The target is an SseB protein N-terminal domain-containing protein from Rathayibacter, and the sequence used here may be just one domain of it.

Target sequence: MTPRGGPPARPLKPGPARNAPAREALEALVAEPTREGVTRLLDACLAGSLVVDVTGSQPGGVPHVRTVATTTGEQVLPLFTSTDEVRAAVPRQQHPRVQMLVLPGREAFALIGTADFVAVQLDPGSIAQVIARSFIEDALGT

The site brings together helices, strands and loops. Its helical parts include target Leu29, Arg35, Val38 and Phe135, its strands include the stretches around Thr70 and Val130, and a loop runs from Pro124 to Ile127. The binder is an 86-residue minibinder, which at the outset cannot be placed on the target with confidence.

Starting binder: MLKLLVKKFSKEANIGEMVDKKGKSAYSFTFRIKELVSEKELDKAAKKKEKEFKKELKKEGKAKSKIYFIKNNYGKSQTINIEVKE

Here is the predicted structure of the unmutated complex.
Amino acid sequence: MTPRGGPPARPLKPGPARNAPAREALEALVAEPTREGVTRLLDACLAGSLVVDVTGSQPGGVPHVRTVATTTGEQVLPLFTSTDEVRAAVPRQQHPRVQMLVLPGREAFALIGTADFVAVQLDPGSIAQVIARSFIEDALGT
Amino acid sequence: MLKLLVKKFSKEANIGEMVDKKGKSAYSFTFRIKELVSEKELDKAAKKKEKEFKKELKKEGKAKSKIYFIKNNYGKSQTINIEVKE
Repeated sequence: MTPRGGPPARPLKPGPARNAPAREALEALVAEPTREGVTRLLDACLAGSLVVDVTGSQPGGVPHVRTVATTTGEQVLPLFTSTDEVRAAVPRQQHPRVQMLVLPGREAFALIGTADFVAVQLDPGSIAQVIARSFIEDALGT
Repeated sequence: MLKLLVKKFSKEANIGEMVDKKGKSAYSFTFRIKELVSEKELDKAAKKKEKEFKKELKKEGKAKSKIYFIKNNYGKSQTINIEVKE
């Protein structure tokens, strides 16, 4: 994310990360499914940040992305419009162990390429909207 | 082509519409289970929804379907996701 054209020098753990435009687009898409709504959602994700659940990551190591699976074993990449959405998805007893990484939305979407993910699931603890891999790749230009 | 299918399930499912690179429409139908059920009961509900959905899909002609279920690994919700592509 580079609104000024360069990466920020600050730590990656800001206060509550919230991509309100993406959440609003997601809610609008649920209320009225349209092609324009999907485009708006994907654009909002790319323009802002998304949160990744990296619970189980080791300090100094490569982040371990928590994933979900279909009943036939296919991988799905969960992404979140806010840190509150991670907590909404996680049982309260597990909250102290949750690890989160806030990424520019483009970098979060690019995680789709690190495994054979079939889809992204946005905000699994609430709306739980599934977006097929091909649409993520299209948005990334790949 | 798939608009009738969307209309029939719009009251029970959260529905997303997408268009791929070739201009073909895809729809994602998300059915949330209001109260958590056992995995066995979830499987039963999924099979029932699959049968109902396939019956309606046949009325729409030859649209392909890819049906899969996402168990929320976070333990707070259960959903049945059905994806349909032209």

Structures and outcomes alike are computed rather than measured, with each change judged by how a model rates the predicted interface. Every mutant is built on the current lead, the best design so far, and compared with it.

The first mutant, E17S, is predicted to impair binding. It trades a negatively charged glutamate in the binder's first strand for a small, neutral serine. Neither version has a reliable placement on the target, so no contact can explain the difference, and the starting design remains the current lead.

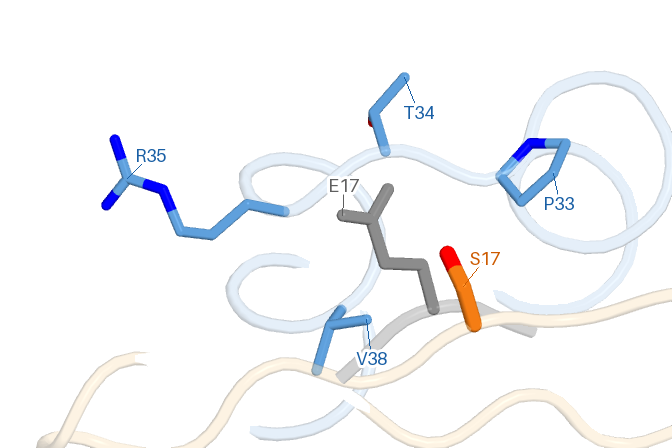
E17S with target Pro33, Thr34, Arg35 and Val38; in the close-ups the old side chain is gray, the new one orange and the target's residues blue. Only one of the repeated predictions is pictured each time, with dashes for its possible hydrogen bonds; the discussion ignores those that don't recur across predictions.

With V19F and Y74N together, the binder is less likely to bind, by the model. The first strand gains an aromatic ring while the third strand loses one. The complex is still too uncertain to interpret, the two effects cannot be separated, and neither change is kept.

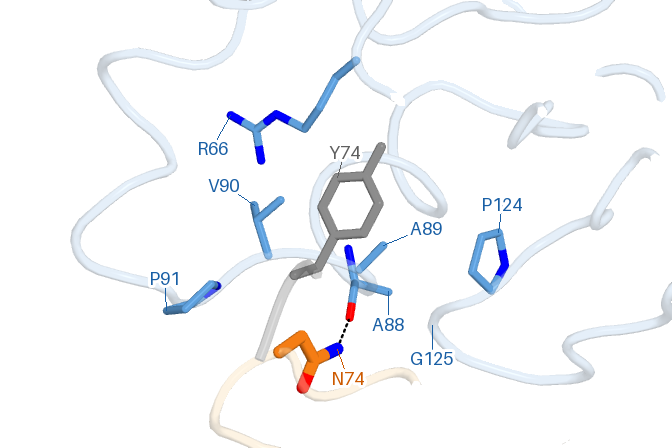
Y74N with target residues including Ala89, Val90, Pro124 and Gly125.

E17N is predicted to impair binding. Asparagine is polar like glutamate, but shorter and uncharged. Both neutral replacements at this position have now fared worse, although without a trustworthy complex the reason stays open. Glu17 is retained.

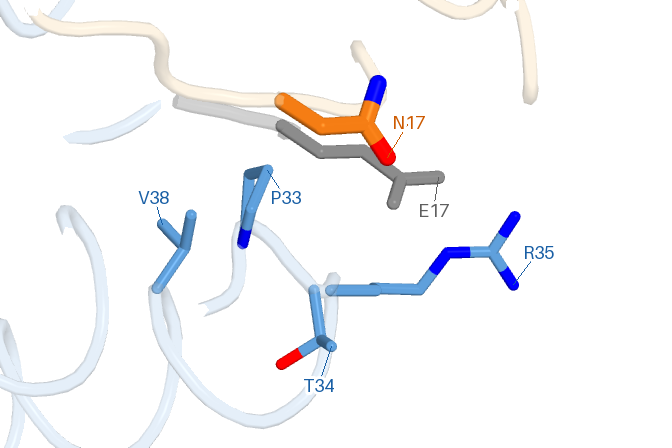
E17N beside target Pro33, Thr34, Arg35 and Val38.

Y74E makes the design less likely to bind, by the model. A flexible acid replaces the broad tyrosine ring in the third strand. This single change suggests that tyrosine suits the position better, but the binder still has no dependable placement to show why, and the change is dropped.

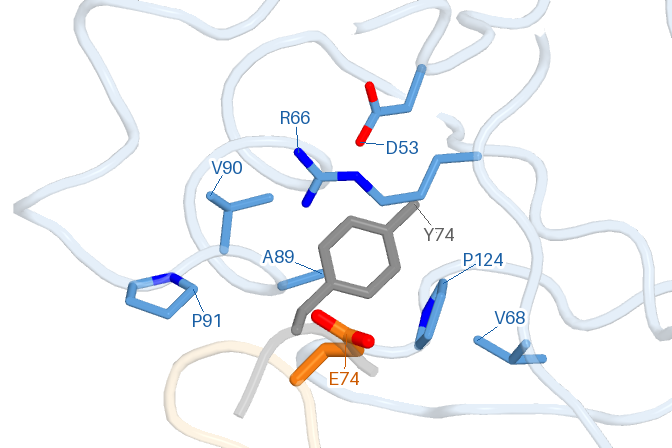
Y74E with target residues including Asp53, Arg66, Ala89 and Pro124.

G16V is predicted to improve binding greatly. The binder now takes up a well-defined position, with Val16 of its first strand resting against target Leu29. Glycine has no side chain and leaves the backbone flexible, whereas valine is hydrophobic and favors a strand conformation. The gain may therefore come from both a steadier strand and a nonpolar contact with the target helix. This mutant becomes the current lead.

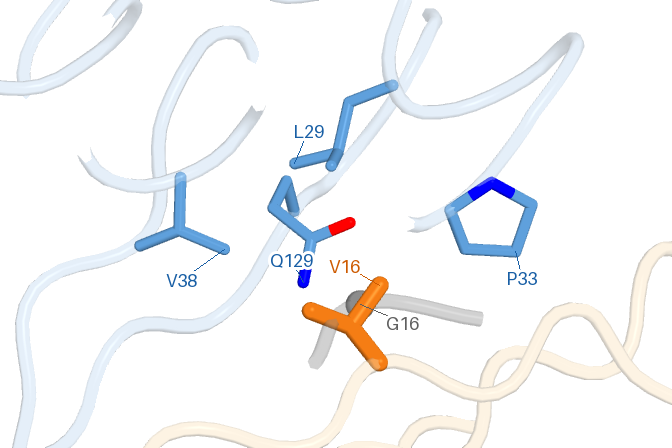
G16V with target Leu29, Pro33, Val38 and Gln129.

The pair M18W and D20L leaves the binder far less likely to bind, by the model. In the current lead, Met18 nestles among target Val38, Ile131 and Phe135, and Asp20, on the same face of the first strand, also meets Phe135. After the changes, the model can no longer place the binder reliably. A rigid tryptophan may be too bulky for a patch that accepts flexible methionine, though losing the aspartate could also matter. Both changes are discarded.

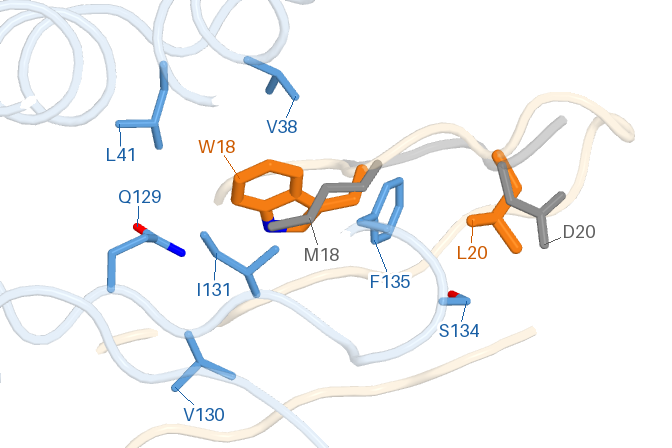
M18W and D20L with target residues including Val38, Ile131, Ser134 and Phe135.

N72V is predicted to impair binding severely. Asn72, in the third strand, only grazes target Gln121, Pro124 and Ala128, while valine sits against Gln121. Elsewhere, binder Asn14 switches its hydrogen bond from the backbone of target Val30 to Gln129, and binder Ser77 gains one to the backbone of target Pro124. These contacts do not clearly explain so large a loss, although a nonpolar side chain may be a poor neighbor for the glutamine amide. Asn72 stays.

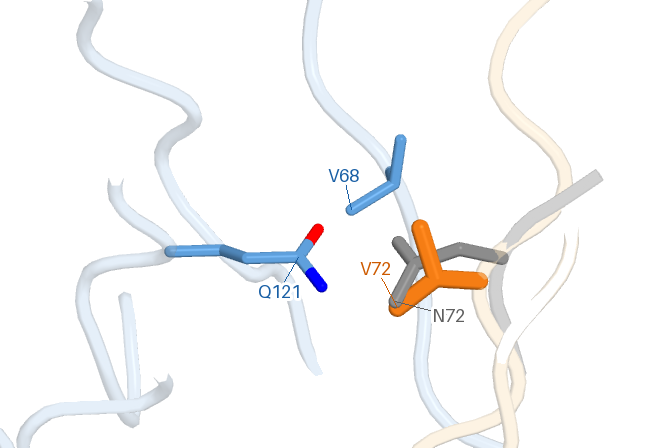
N72V with target Val68 and Gln121, the old binder superimposed on the new pose.

Combining I70Y with N81S makes the design much less likely to bind, by the model. Tyrosine in the third strand meets the same target residues as isoleucine did: Thr70, Val76 and Val130. In the fourth strand, Asn81 had hydrogen bonded to target Gln121 and the Ala128 backbone while leaning on Val130, and the shorter serine scarcely reaches them. Binder Arg32 also loses its bond to the backbone of target Ile127, and binder Tyr68 parts from target Thr70. The missing hydrogen bonds are a plausible cause, but the tyrosine's bulk may contribute. Neither change is carried forward.

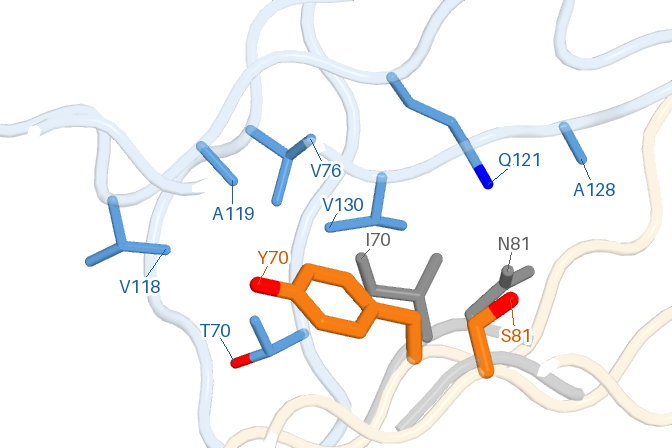
I70Y and N81S with target residues including Thr70, Val76, Gln121 and Val130.

S28V, in the second strand, is predicted to impair binding. The serine hydroxyl forms a hydrogen bond with target Gln129, which valine gives up for a nonpolar contact with Val130. New contacts from binder Tyr74 to target Val90 and from binder Ser77 to the backbone of target Pro124 do not rescue the mutant. A small polar side chain probably fits beside this target strand better than a branched one, and Ser28 is kept.

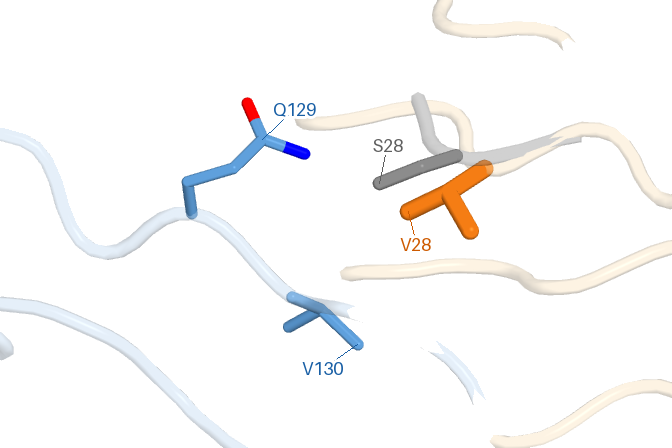
S28V next to target Gln129 and Val130.

With I15M, the binder is more likely to bind, by the model. Isoleucine and methionine alike merely brush target Pro33 from the first strand, so the contacts do not account for the gain. The hydrogen bond from binder Ser28 to target Gln129 even disappears, which suggests that this bond alone does not explain the preference for serine there. The Met15 mutant is now the current lead.

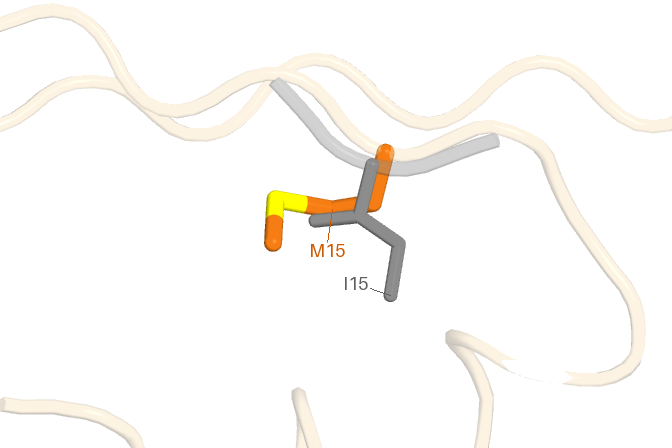
I15M, with no target residue near enough to be drawn.

M18K is predicted to impair binding sharply. Methionine's contacts with target Val38, Ile131 and Phe135 give way to a complex too uncertain to read. Lysine is also long and flexible, but its charged tip is costly to bury among hydrophobic side chains. Taken with the earlier tryptophan mutant, this suggests that the patch needs a nonpolar residue of moderate size. Met18 remains.

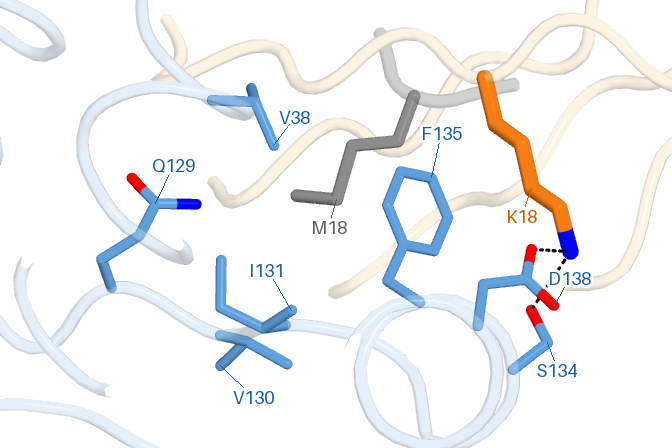
M18K with target residues including Val38, Ile131, Phe135 and Asp138.

The mutant carrying E17F and R32A is far less likely to bind, by the model. Glu17 had formed a salt bridge with target Arg35, whereas phenylalanine only skims Pro33, Thr34 and Val38. Arg32, in the second strand, had lain against target Ile127 and hydrogen bonded to the backbone of Ser126 and Ile127, while alanine makes no lasting contact. Other contacts rearrange too, including the loss of a bond from binder Lys85 to target Ser134. Removing either polar link could explain the result, and both changes are set aside.

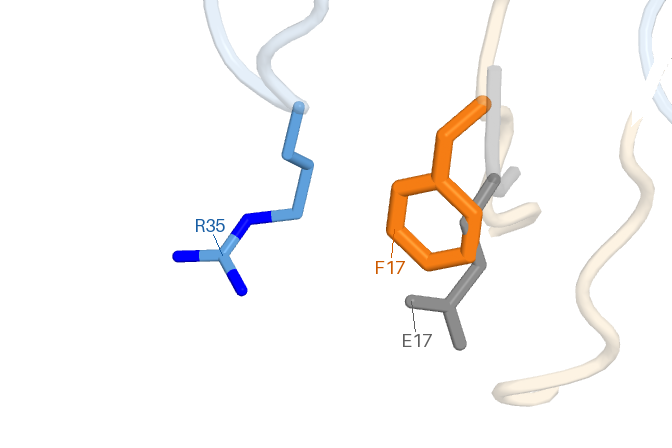
E17F beside target Arg35.

F69I is predicted to improve binding. At this third-strand position, both residues lie against target Thr71 and share a backbone-to-backbone hydrogen bond with it. Binder Lys71 now also contacts that threonine, while binder Asn14 loses its bond to the backbone of target Val30. Isoleucine branches close to the backbone and favors strands, so it may hold this segment in a better shape for pairing with the target. The change joins the current lead.

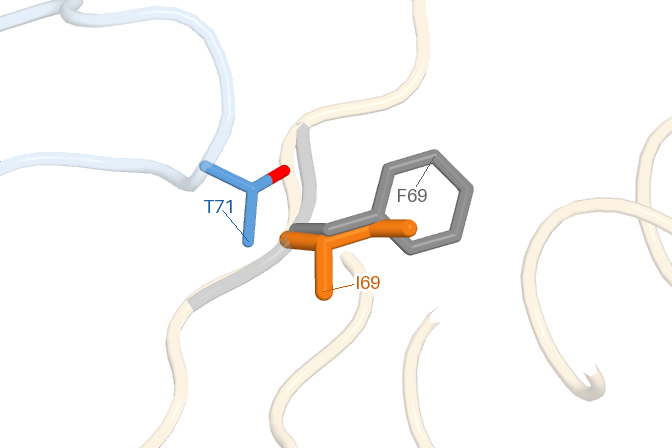
F69I alongside target Thr71.

Together, V16G and Y74N make the binder much less likely to bind, by the model. Glycine gives up the contact with target Leu29 and hardly reaches Pro33. Tyr74 had covered target Ala89, Pro124 and Gly125; asparagine instead touches Ala89 and Val90 and hydrogen bonds to the Ala88 backbone. Binder Ser77 also loses its bond to the backbone of target Gly125. Reversing G16V probably costs a good deal, given its earlier effect, but this pair cannot show each change's share. The current lead stands.

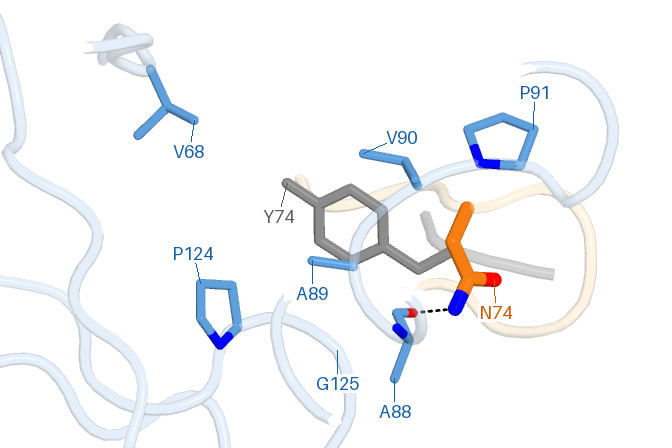
Y74N with target residues including Ala88, Ala89, Val90 and Gly125.

V16W with I69S is predicted to impair binding heavily. Tryptophan reaches beyond target Leu29 to Val38, Leu41, Gln129 and Ile131, but the binder shifts on the target. Its Met18 parts from target Ile131, its Asp20 leaves Ser134 and Phe135, and Ser69 lacks the backbone hydrogen bond to target Thr71. New contacts, such as those from binder Tyr74 to target Asp53 and Arg66, do not compensate. The large ring may displace its neighbors, or serine may loosen the third strand. Either way, extra contacts at one residue need not improve the whole interface, and the pair is dropped.

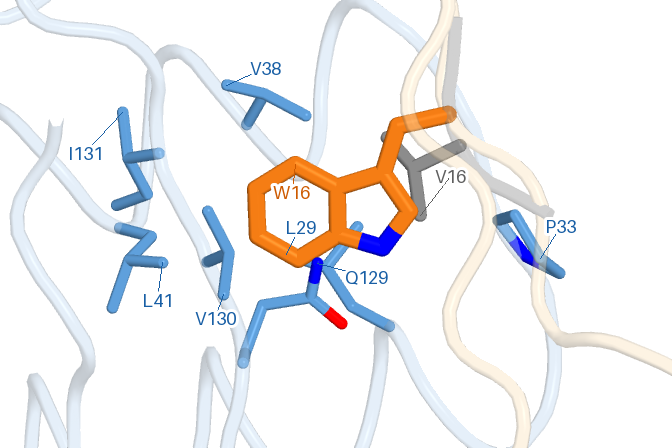
V16W with target residues including Leu29, Val38, Leu41 and Ile131.

G75E and E83L together make the design more likely to bind, by the model. Gly75, in a binder loop, had no consistent partner, and glutamate there forms a salt bridge with target Arg92. In the fourth strand, Glu83 had rested on target Val130, and leucine covers both Val130 and Ala132. Each change looks chemically apt, one pairing opposite charges and the other matching nonpolar surfaces, but neither is tested alone. Both enter the current lead.

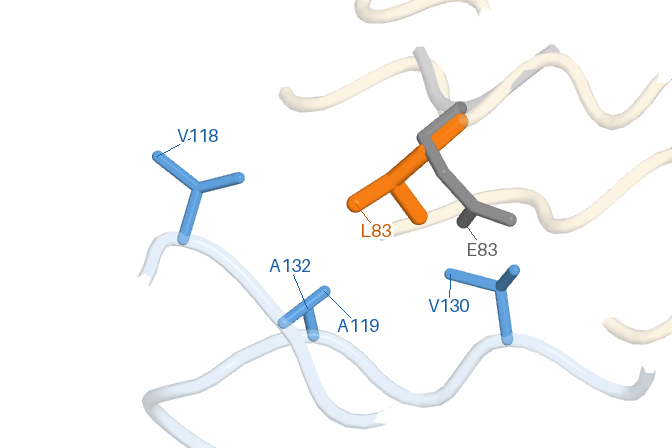
E83L with target Val118, Ala119, Val130 and Ala132.

E17R leaves predicted binding about the same. Reversing the charge removes the salt bridge with target Arg35, and the new arginine makes only glancing contact with it. The bridge thus seems dispensable in this design, perhaps because water competes for the charges. That points toward R32A or the added phenylalanine as the trouble in the earlier pair, without proving it. Glu17 is kept.

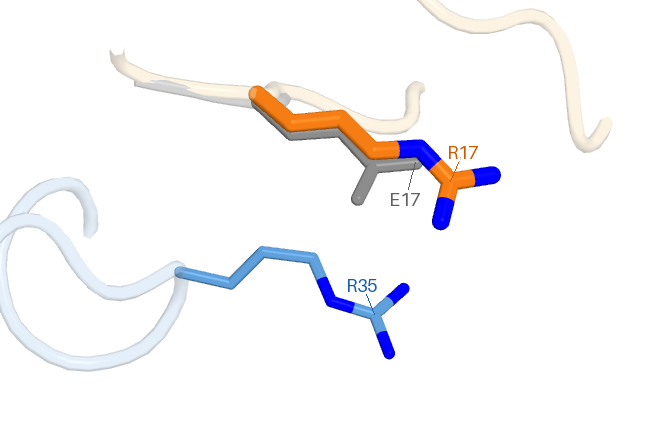
E17R next to target Arg35.

The best design overall carries I15M, G16V, F69I, G75E and E83L. By the model, it is far more likely to bind than the start, and its interface is predicted with confidence.

Final binder: MLKLLVKKFSKEANMVEMVDKKGKSAYSFTFRIKELVSEKELDKAAKKKEKEFKKELKKEGKAKSKIYIIKNNYEKSQTINILVKE

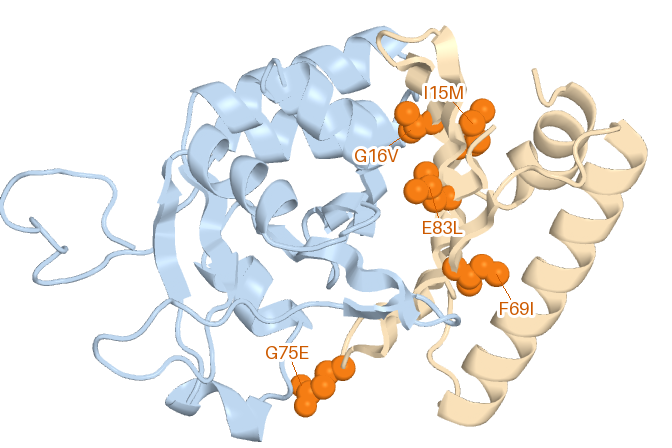
The whole final complex, with the target pale blue, the binder pale orange and the side chains that differ from the start as orange spheres.

Against this target, the predictions favor moderately sized hydrophobic side chains on the binder's first strand: Val16 against target Leu29, and Met18 among target Val38, Ile131 and Phe135. Methionine is also preferred to isoleucine at position 15, for no clear structural reason. In the third strand, they favor Ile69 pairing with target Thr71 and the Tyr74 ring lying over target Ala89, Pro124 and Gly125.

Along the target's Gln121 to Val130 stretch, they favor binder side chains that can hydrogen bond. In the final complex, Asn72 and Asn81 bond to target Gln121, Ser28 to Gln129, and Arg32 to the loop backbone. An acid at binder position 75 facing target Arg92 and a leucine at 83 over target Val130 and Ala132 are favored as a pair. The evidence for Arg32 and Asn81 likewise comes only from double mutants.

The clearest things to avoid are glycine at binder position 16, lysine at 18, and valine in place of the polar residues at 28 and 72. More tentatively, the predictions also disfavor large aromatic rings at 16, 18 and 70, where smaller hydrophobic side chains already meet the target.